User: What surface of holo-[acyl-carrier-protein] synthase from an unclassified Hydrogenobaculum does this minibinder cover?
Target sequence: MLGIDIIKNIRIAKALERFGYHFLNRVYTEYEINLCKMNVECLSGRFAAKEASIKAFSFLSIRRFSFRDFEVVKSKNGIPELRIKDAYINDFLKAQKLKPFISISHEKEFSVAVCYITKEERIC
Starting binder: DDLYKYAEELKKQESDDDMEVYLALIVFFNGDDKDSDKKVVKFLKELEEKLKDNEIFKKILKEVLSR

Predicted starting complex, target first:
Amino acid sequence: MLGIDIIKNIRIAKALERFGYHFLNRVYTEYEINLCKMNVECLSGRFAAKEASIKAFSFLSIRRFSFRDFEVVKSKNGIPELRIKDAYINDFLKAQKLKPFISISHEKEFSVAVCYITKEERIC
Amino acid sequence: DDLYKYAEELKKQESDDDMEVYLALIVFFNGDDKDSDKKVVKFLKELEEKLKDNEIFKKILKEVLSR
């Protein structure tokens, strides 16, 4: 189950200029806002990761997901990691032995992200 | 909800104006805040003349104003 998204960083910058905290609060958790502050590249990468995650999780057919269902945290040496705040969804993934992974990349004007949901097993 | 469907269609079009409308709709979705709704309506009306030939935008504006 795979999702991908790409966005121009300037589009996030413009949304911040126009809507300020209204935009931030609809898309990002308090953790993410504190982590990125007003850094457009940080916010854009997480936006793309959340979009990619919504696309990937849609294959599970559980419910409609939104931006705030996902939280992109920094763990292990600054590596971005996807967190789902809903305990029921976390229990569902554990029971199904499914694990989501994300990756974020930046190039000049763009942020791109993928979300991959796979069976929890060793890669050989 | 037709508004979510229109938003997804806008994102596929990839023009700068379509993406700005899409991002404004994110603010409008799940918002029960009258202040944020007023800001979104104001922004969409500012684009009305520029996007008057865009059928998806016209449907979006109609739905937003009906609230």

Reply: It covers a mostly helical face, where the target's Phe19, Phe23, Phe47 and Phe67 form a hydrophobic patch. Around them lie His22, basic residues such as Arg11, Arg18 and Arg26, and the acidic Asp5 and Glu51. All structures and changes in binding here come from computation, not measurement. Each mutant is compared with the baseline, the best design so far.

User: What does Asp35Glu do in the binder's third helix?

Reply: Predicted affinity stays about the same. Asp35 hydrogen-bonds to the target's His22, while the longer glutamate finds no steady partner. That bond appears dispensable, and the starting design remains the baseline.

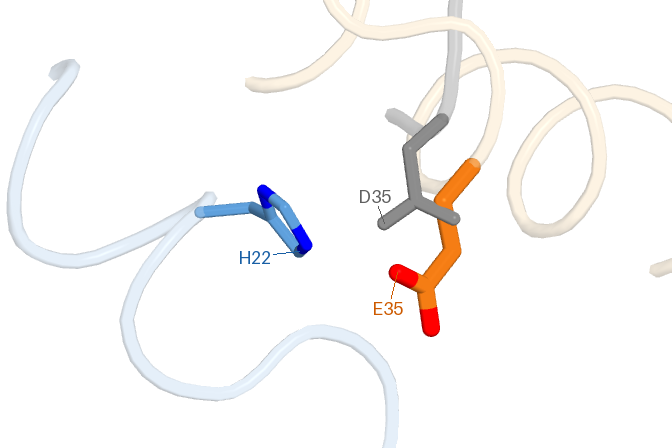
Asp35Glu near the target's His22, with the old side chain gray, the new one orange and target residues blue. These views use one predicted model apiece and draw its polar contacts as dashes; some don't hold up in repeat predictions, and the text doesn't count them.

User: And Glu20Ile, in the second helix?

Reply: Predicted affinity falls sharply. Glu20 forms salt bridges with the target's Lys14 and Arg18, and with isoleucine the binder cannot be placed reliably. A hydrocarbon side chain probably suits these charged neighbors poorly. Glutamate stays.

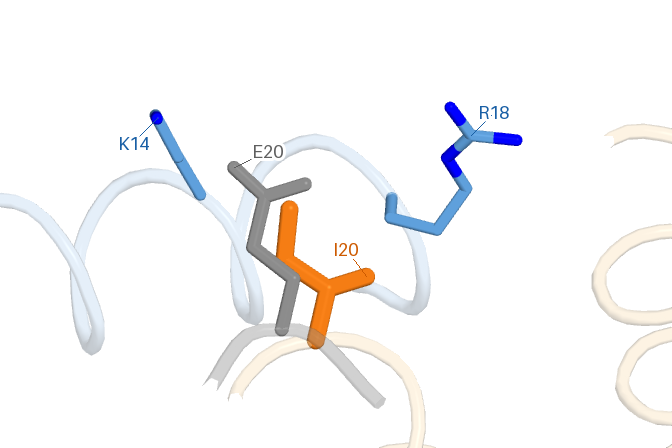
Glu20Ile with the target's Lys14 and Arg18.

User: What about Glu14Gln together with Glu20Asp?

Reply: The pair is computed to be favorable and becomes the baseline. The binder's loop residue Glu14 only grazes the target's Arg11, and glutamine makes no lasting contact. Asp20 keeps the salt bridge to the target's Arg18 but exchanges Lys14 for Arg11. The shorter acid may fit better between the two arginines, though neither mutation can be credited alone.

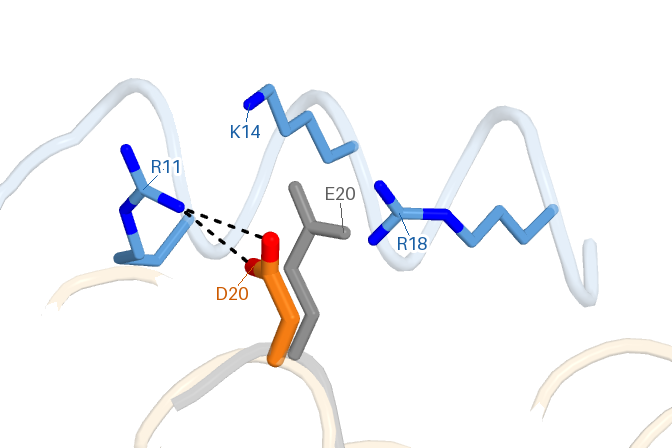
Glu20Asp with the target's Arg11, Lys14 and Arg18.

User: How does Lys39Leu fare in the third helix?

Reply: It is computed to be neutral and is not kept. Both side chains rest against the target's Phe19, suggesting that leucine can stand in for lysine's hydrocarbon stem. Elsewhere, the binder's Asp35 loses its hydrogen bond to the target's His22, and the binder's Lys11 no longer sits near the like-charged target Lys55.

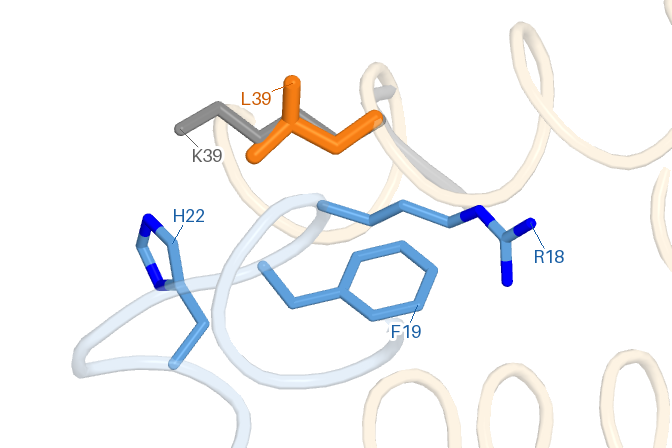
Lys39Leu with the target's Arg18, Phe19 and His22.

User: What happens with Asp32Glu, in a binder loop?

Reply: Predicted affinity hardly moves, so the baseline stands. Asp32 just brushes the target's Arg26, and glutamate settles on no partner, as might be expected at the fringe of an interface. The binder's Asp16 also loses its salt bridge to the target's Arg11, at no apparent cost.

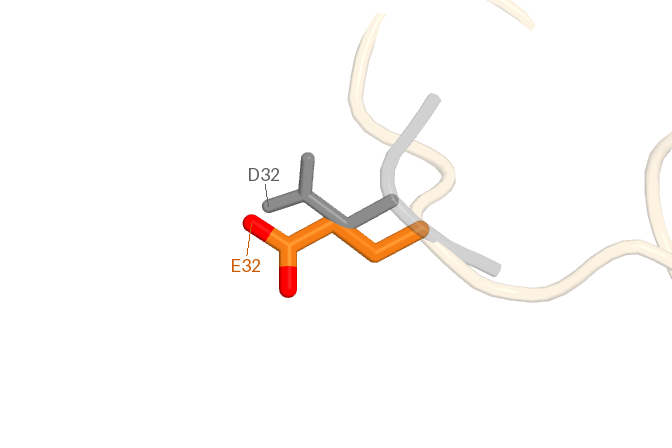
Asp32Glu, with no target residue close enough to draw.

User: Suppose Asp16Thr and Asp20Ser are combined in the second helix?

Reply: That is expected to hurt badly, and both aspartates stay. In the baseline, Asp16 forms salt bridges with the target's Lys8 and Arg11, and also meets Arg11 through packing and a backbone hydrogen bond. Asp20 pairs with Arg11 and Arg18. The mutant has no dependable modelled position on the target. Small hydroxyl side chains presumably cannot replace two negative charges here, but their separate effects are unknown.

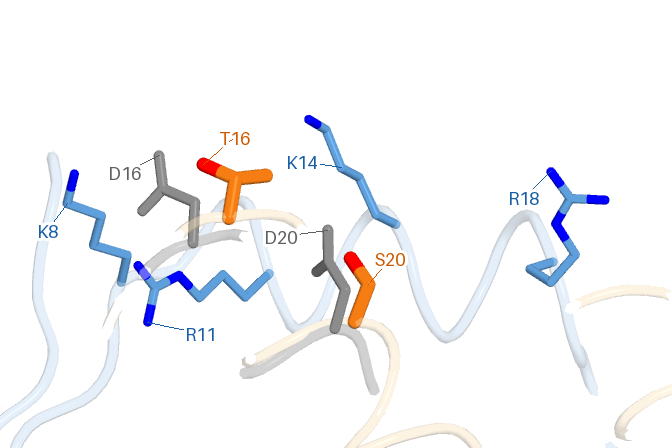
Asp16Thr and Asp20Ser with the target's Lys8, Arg11, Lys14 and Arg18.

User: And Asp16Arg alone?

Reply: Predicted affinity falls, so it is set aside. Arginine retains the packing and backbone hydrogen bond with the target's Arg11, but loses the salt bridges to Lys8 and Arg11 and brings a positive charge beside the latter. Trading attraction for repulsion is the likely cause.

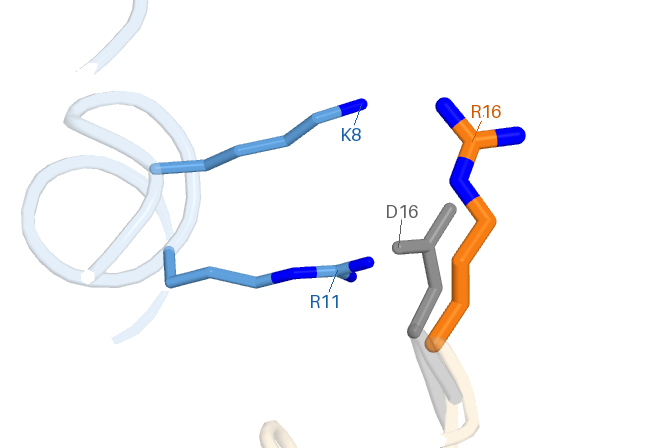
Asp16Arg with the target's Lys8 and Arg11.

User: What does Tyr4Val do in the first helix?

Reply: It is expected neither to help nor to hurt. Tyr4 lies against Arg64 in a target loop, which the smaller valine scarcely reaches. That contact seems to contribute little, and the baseline keeps tyrosine.

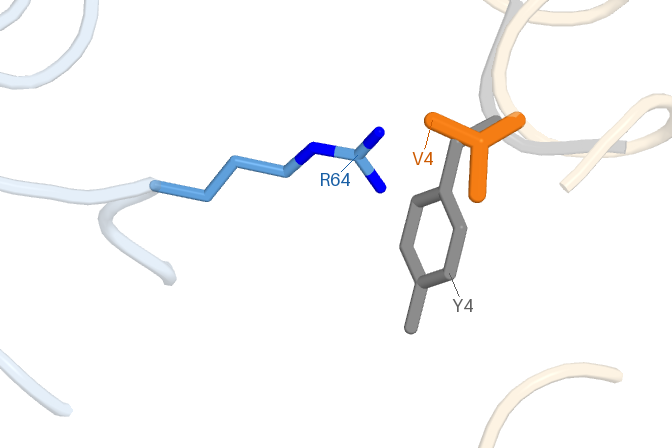
Tyr4Val with the target's Arg64.

User: How about Leu23Asp with Val27Leu, both in the second helix?

Reply: Together they are computed to be strongly unfavorable and are dropped. Leu23 nestles among the target's Arg11, Ala15, Phe23 and Phe47. Val27 contacts the target's Phe19, His22 and Phe23, with a backbone hydrogen bond to Arg26. No trustworthy arrangement emerges for the mutant. Burying a charge among aromatic rings is generally costly, and the larger leucine may crowd its site, so either mutation could be responsible.

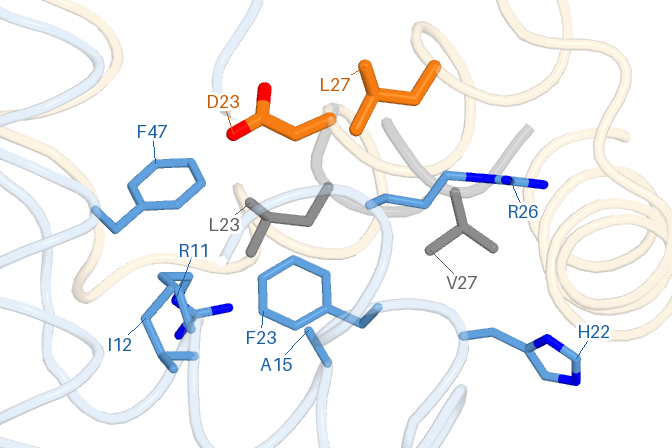
Leu23Asp and Val27Leu laid onto the earlier design's pose, with target residues including Ala15, His22, Phe23 and Phe47.

User: What about Phe29Ala, in the loop after that helix?

Reply: Predicted affinity rises, and this mutant becomes the baseline. Phe29 makes a backbone hydrogen bond with the target's Arg26, whereas alanine only skims that residue. Meanwhile, the binder's Asp35 gains packing against the target's His22, and the binder's Ser36 gains a hydrogen bond to it. Removing the ring may let the third helix settle more snugly.

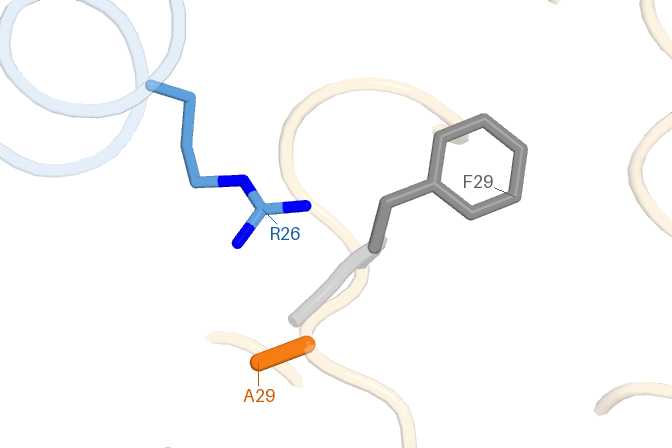
Phe29Ala with the target's Arg26.

User: Does Tyr4Leu change anything?

Reply: Predicted affinity is essentially level, and tyrosine stays. Leucine leans on the target's Arg64 as tyrosine does, and the binder's Glu8 picks up a salt bridge to that arginine. Together with the valine result, this suggests a tolerant edge position.

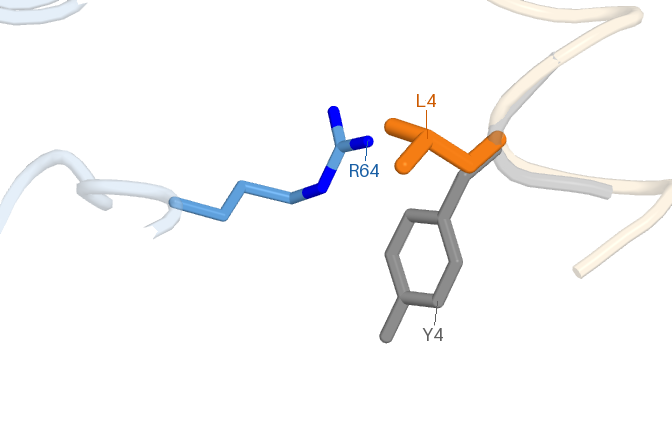
Tyr4Leu with the target's Arg64.

User: What does Lys39Leu do on this baseline?

Reply: It is again computed to be neutral and is left out. Lysine and leucine both contact the target's Phe19 and His22, so the positive charge seems unnecessary. The binder's Asp35 loses its hydrogen bond and packing with His22 without an evident penalty.

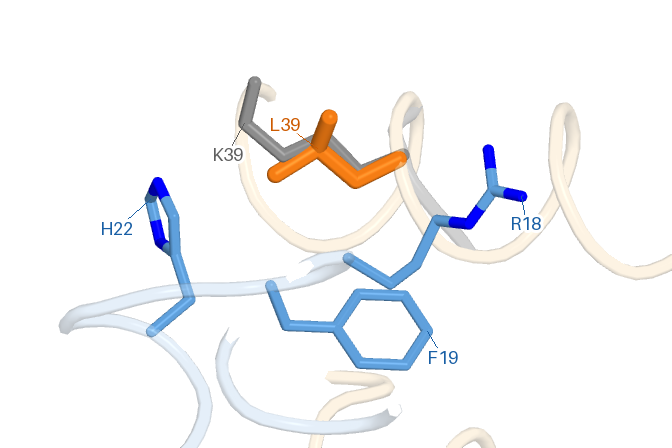
Lys39Leu with the target's Arg18, Phe19 and His22.

User: And Gln14Gly, in the loop before the second helix?

Reply: This one is expected to help, and it is carried forward as the baseline. Neither glutamine nor glycine holds a contact with the target, so contacts do not explain the gain. Glycine allows backbone angles that other residues disfavor, which might ease the turn between the helices.

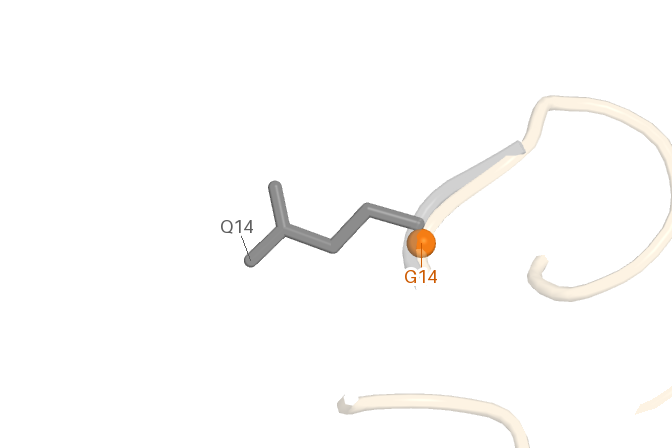
Gln14Gly, with no target residue close enough to draw.

User: What comes of Met19Phe in the second helix with Phe43Trp in the third?

Reply: Predicted affinity falls steeply, and neither is kept. The binder's Met19 rests on the target's Arg11, and phenylalanine reaches Ile7 as well. Tryptophan, like Phe43, lies against the target's Arg18 and Phe19.

Other contacts shift. The binder's Asp16 and Glu46 gain salt bridges to the target's Arg11 and Arg18 respectively, and its Asp33 gains a hydrogen bond to His22. However, the binder's Lys11 loses its salt bridge to the target's Asp5, while Asp16 loses its backbone hydrogen bond to Arg11 and Asp20 its packing there. The added bulk may disturb the fit, though neither ring can be singled out.

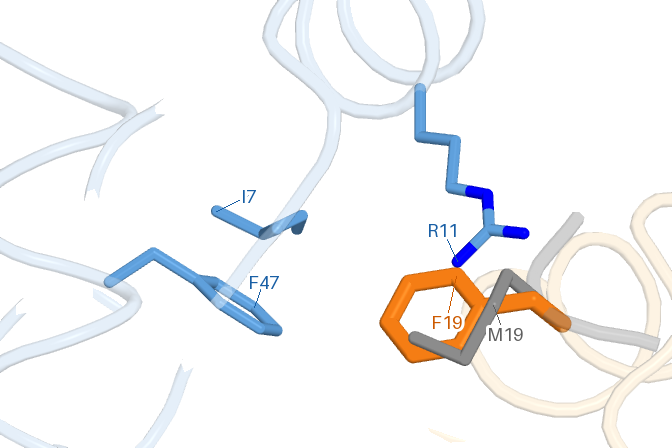
Met19Phe with the target's Ile7, Arg11 and Phe47.

User: How does Lys39Val compare?

Reply: It is computed to be unfavorable, so lysine stays. Valine still touches the target's Phe19 but no longer His22. The binder's Asp35 also lets go of His22, while its Asp16 gains a salt bridge to the target's Arg11. Since leucine is tolerated despite the same Asp35 losses, valine's shorter reach or weaker preference for helices is a likelier cause.

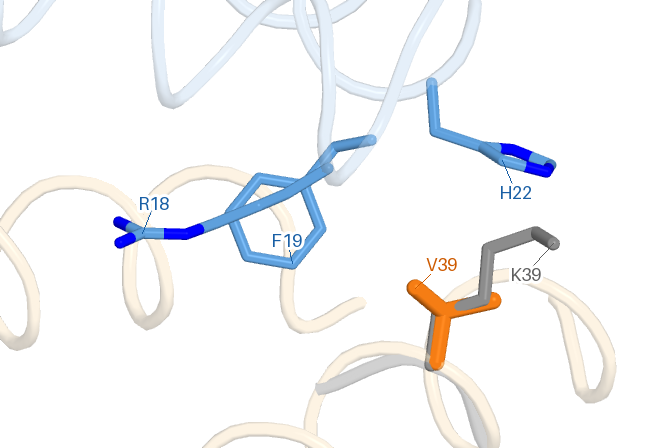
Lys39Val with the target's Arg18, Phe19 and His22.

User: What about Phe43Ile?

Reply: The mutation is expected to hurt and is not adopted. Isoleucine contacts the same target residues, Arg18 and Phe19, and the binder's Val27 and Phe28 gain backbone hydrogen bonds to the target's Arg26. The list of contacts therefore does not account for the decline. Perhaps phenylalanine's flat ring fits an arginine and an aromatic neighbor better than a branched chain does.

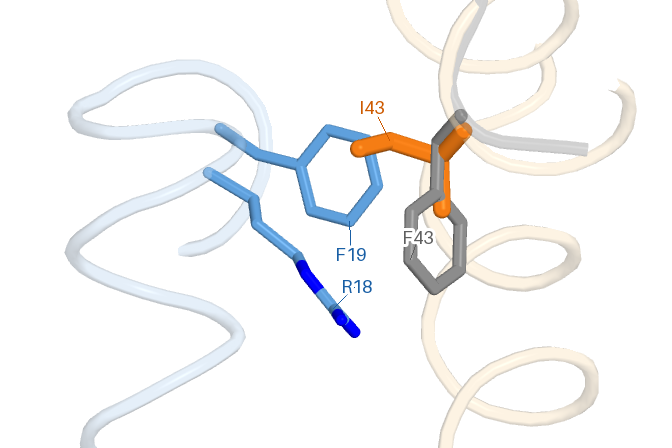
Phe43Ile with the target's Arg18 and Phe19.

User: And Asp35Glu on the current baseline?

Reply: There is no appreciable change in predicted affinity, and aspartate remains. Asp35 both packs against and hydrogen-bonds to the target's His22, while glutamate keeps only the packing. Once more, the hydrogen bond looks optional.

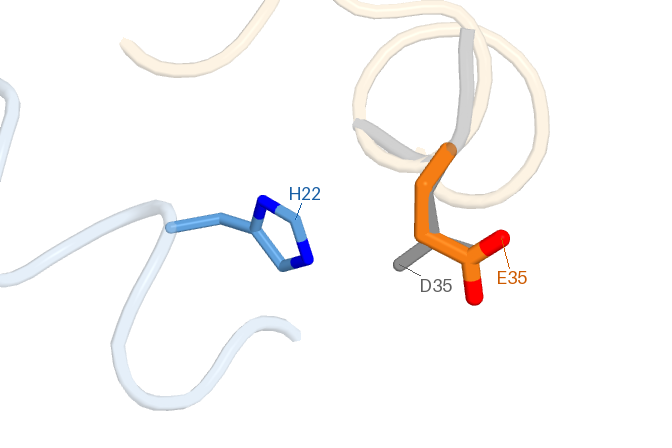
Asp35Glu with the target's His22.

User: What do Asp20Pro and Ile26Phe do together?

Reply: They are computed to be highly unfavorable and are discarded. Asp20 packs and forms salt bridges with the target's Arg11 and Arg18. The binder's Ile26 sits against the target's Phe47 and Phe67, with a backbone hydrogen bond to Arg26. How the mutant would dock is left uncertain. Proline removes the charge and may distort the second helix, while phenylalanine may overfill its site, and the two effects cannot be separated.

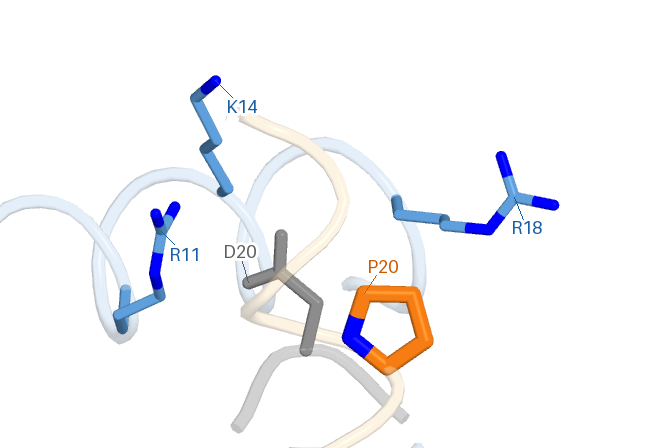
Asp20Pro with the target's Arg11, Lys14 and Arg18.

User: Which design comes out best overall?

Reply: It is the one carrying Glu14Gly, Glu20Asp and Phe29Ala. Its predicted affinity is far above that of the start, and its interface is modelled with confidence.
Final binder: DDLYKYAEELKKQGSDDDMDVYLALIVFANGDDKDSDKKVVKFLKELEEKLKDNEIFKKILKEVLSR

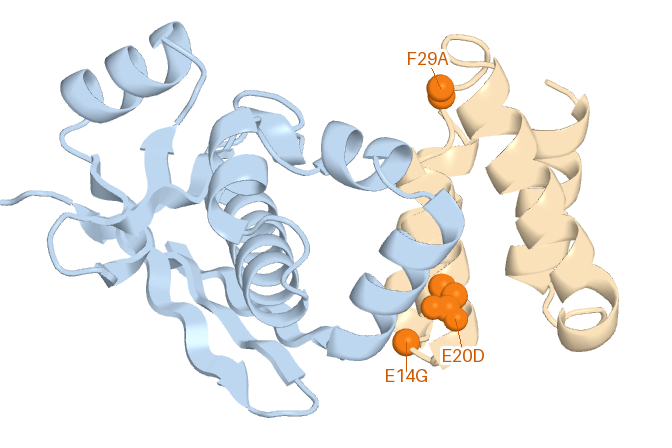
The final complex, with the target pale blue, the binder pale orange and side chains that differ from the start as orange spheres.

User: So what does this target want from a binder?

Reply: The predictions favor a hydrophobic center flanked by complementary charges. The binder's Leu23, Ala24, Ile26 and Val27 cover the target's phenylalanine patch, and its Asp16 and Asp20 engage the target's Lys8, Arg11 and Arg18. The binder's Lys11 pairs with the target's Asp5 and Glu51, and its Tyr22 hydrogen-bonds to Glu51, although neither is varied here.

In the third helix, the predictions prefer phenylalanine over isoleucine at 43, and lysine or leucine over valine at 39. In the binder's loops they favor small residues, glycine at 14 and alanine at 29, while positions 4, 32 and 35 tolerate the substitutions tried. They argue against a positive charge at 16 or losing the acid at 20. On the weaker evidence of paired mutations, they also discourage a buried charge at 23, proline in the second helix, and extra bulk at 19, 26, 27 or 43.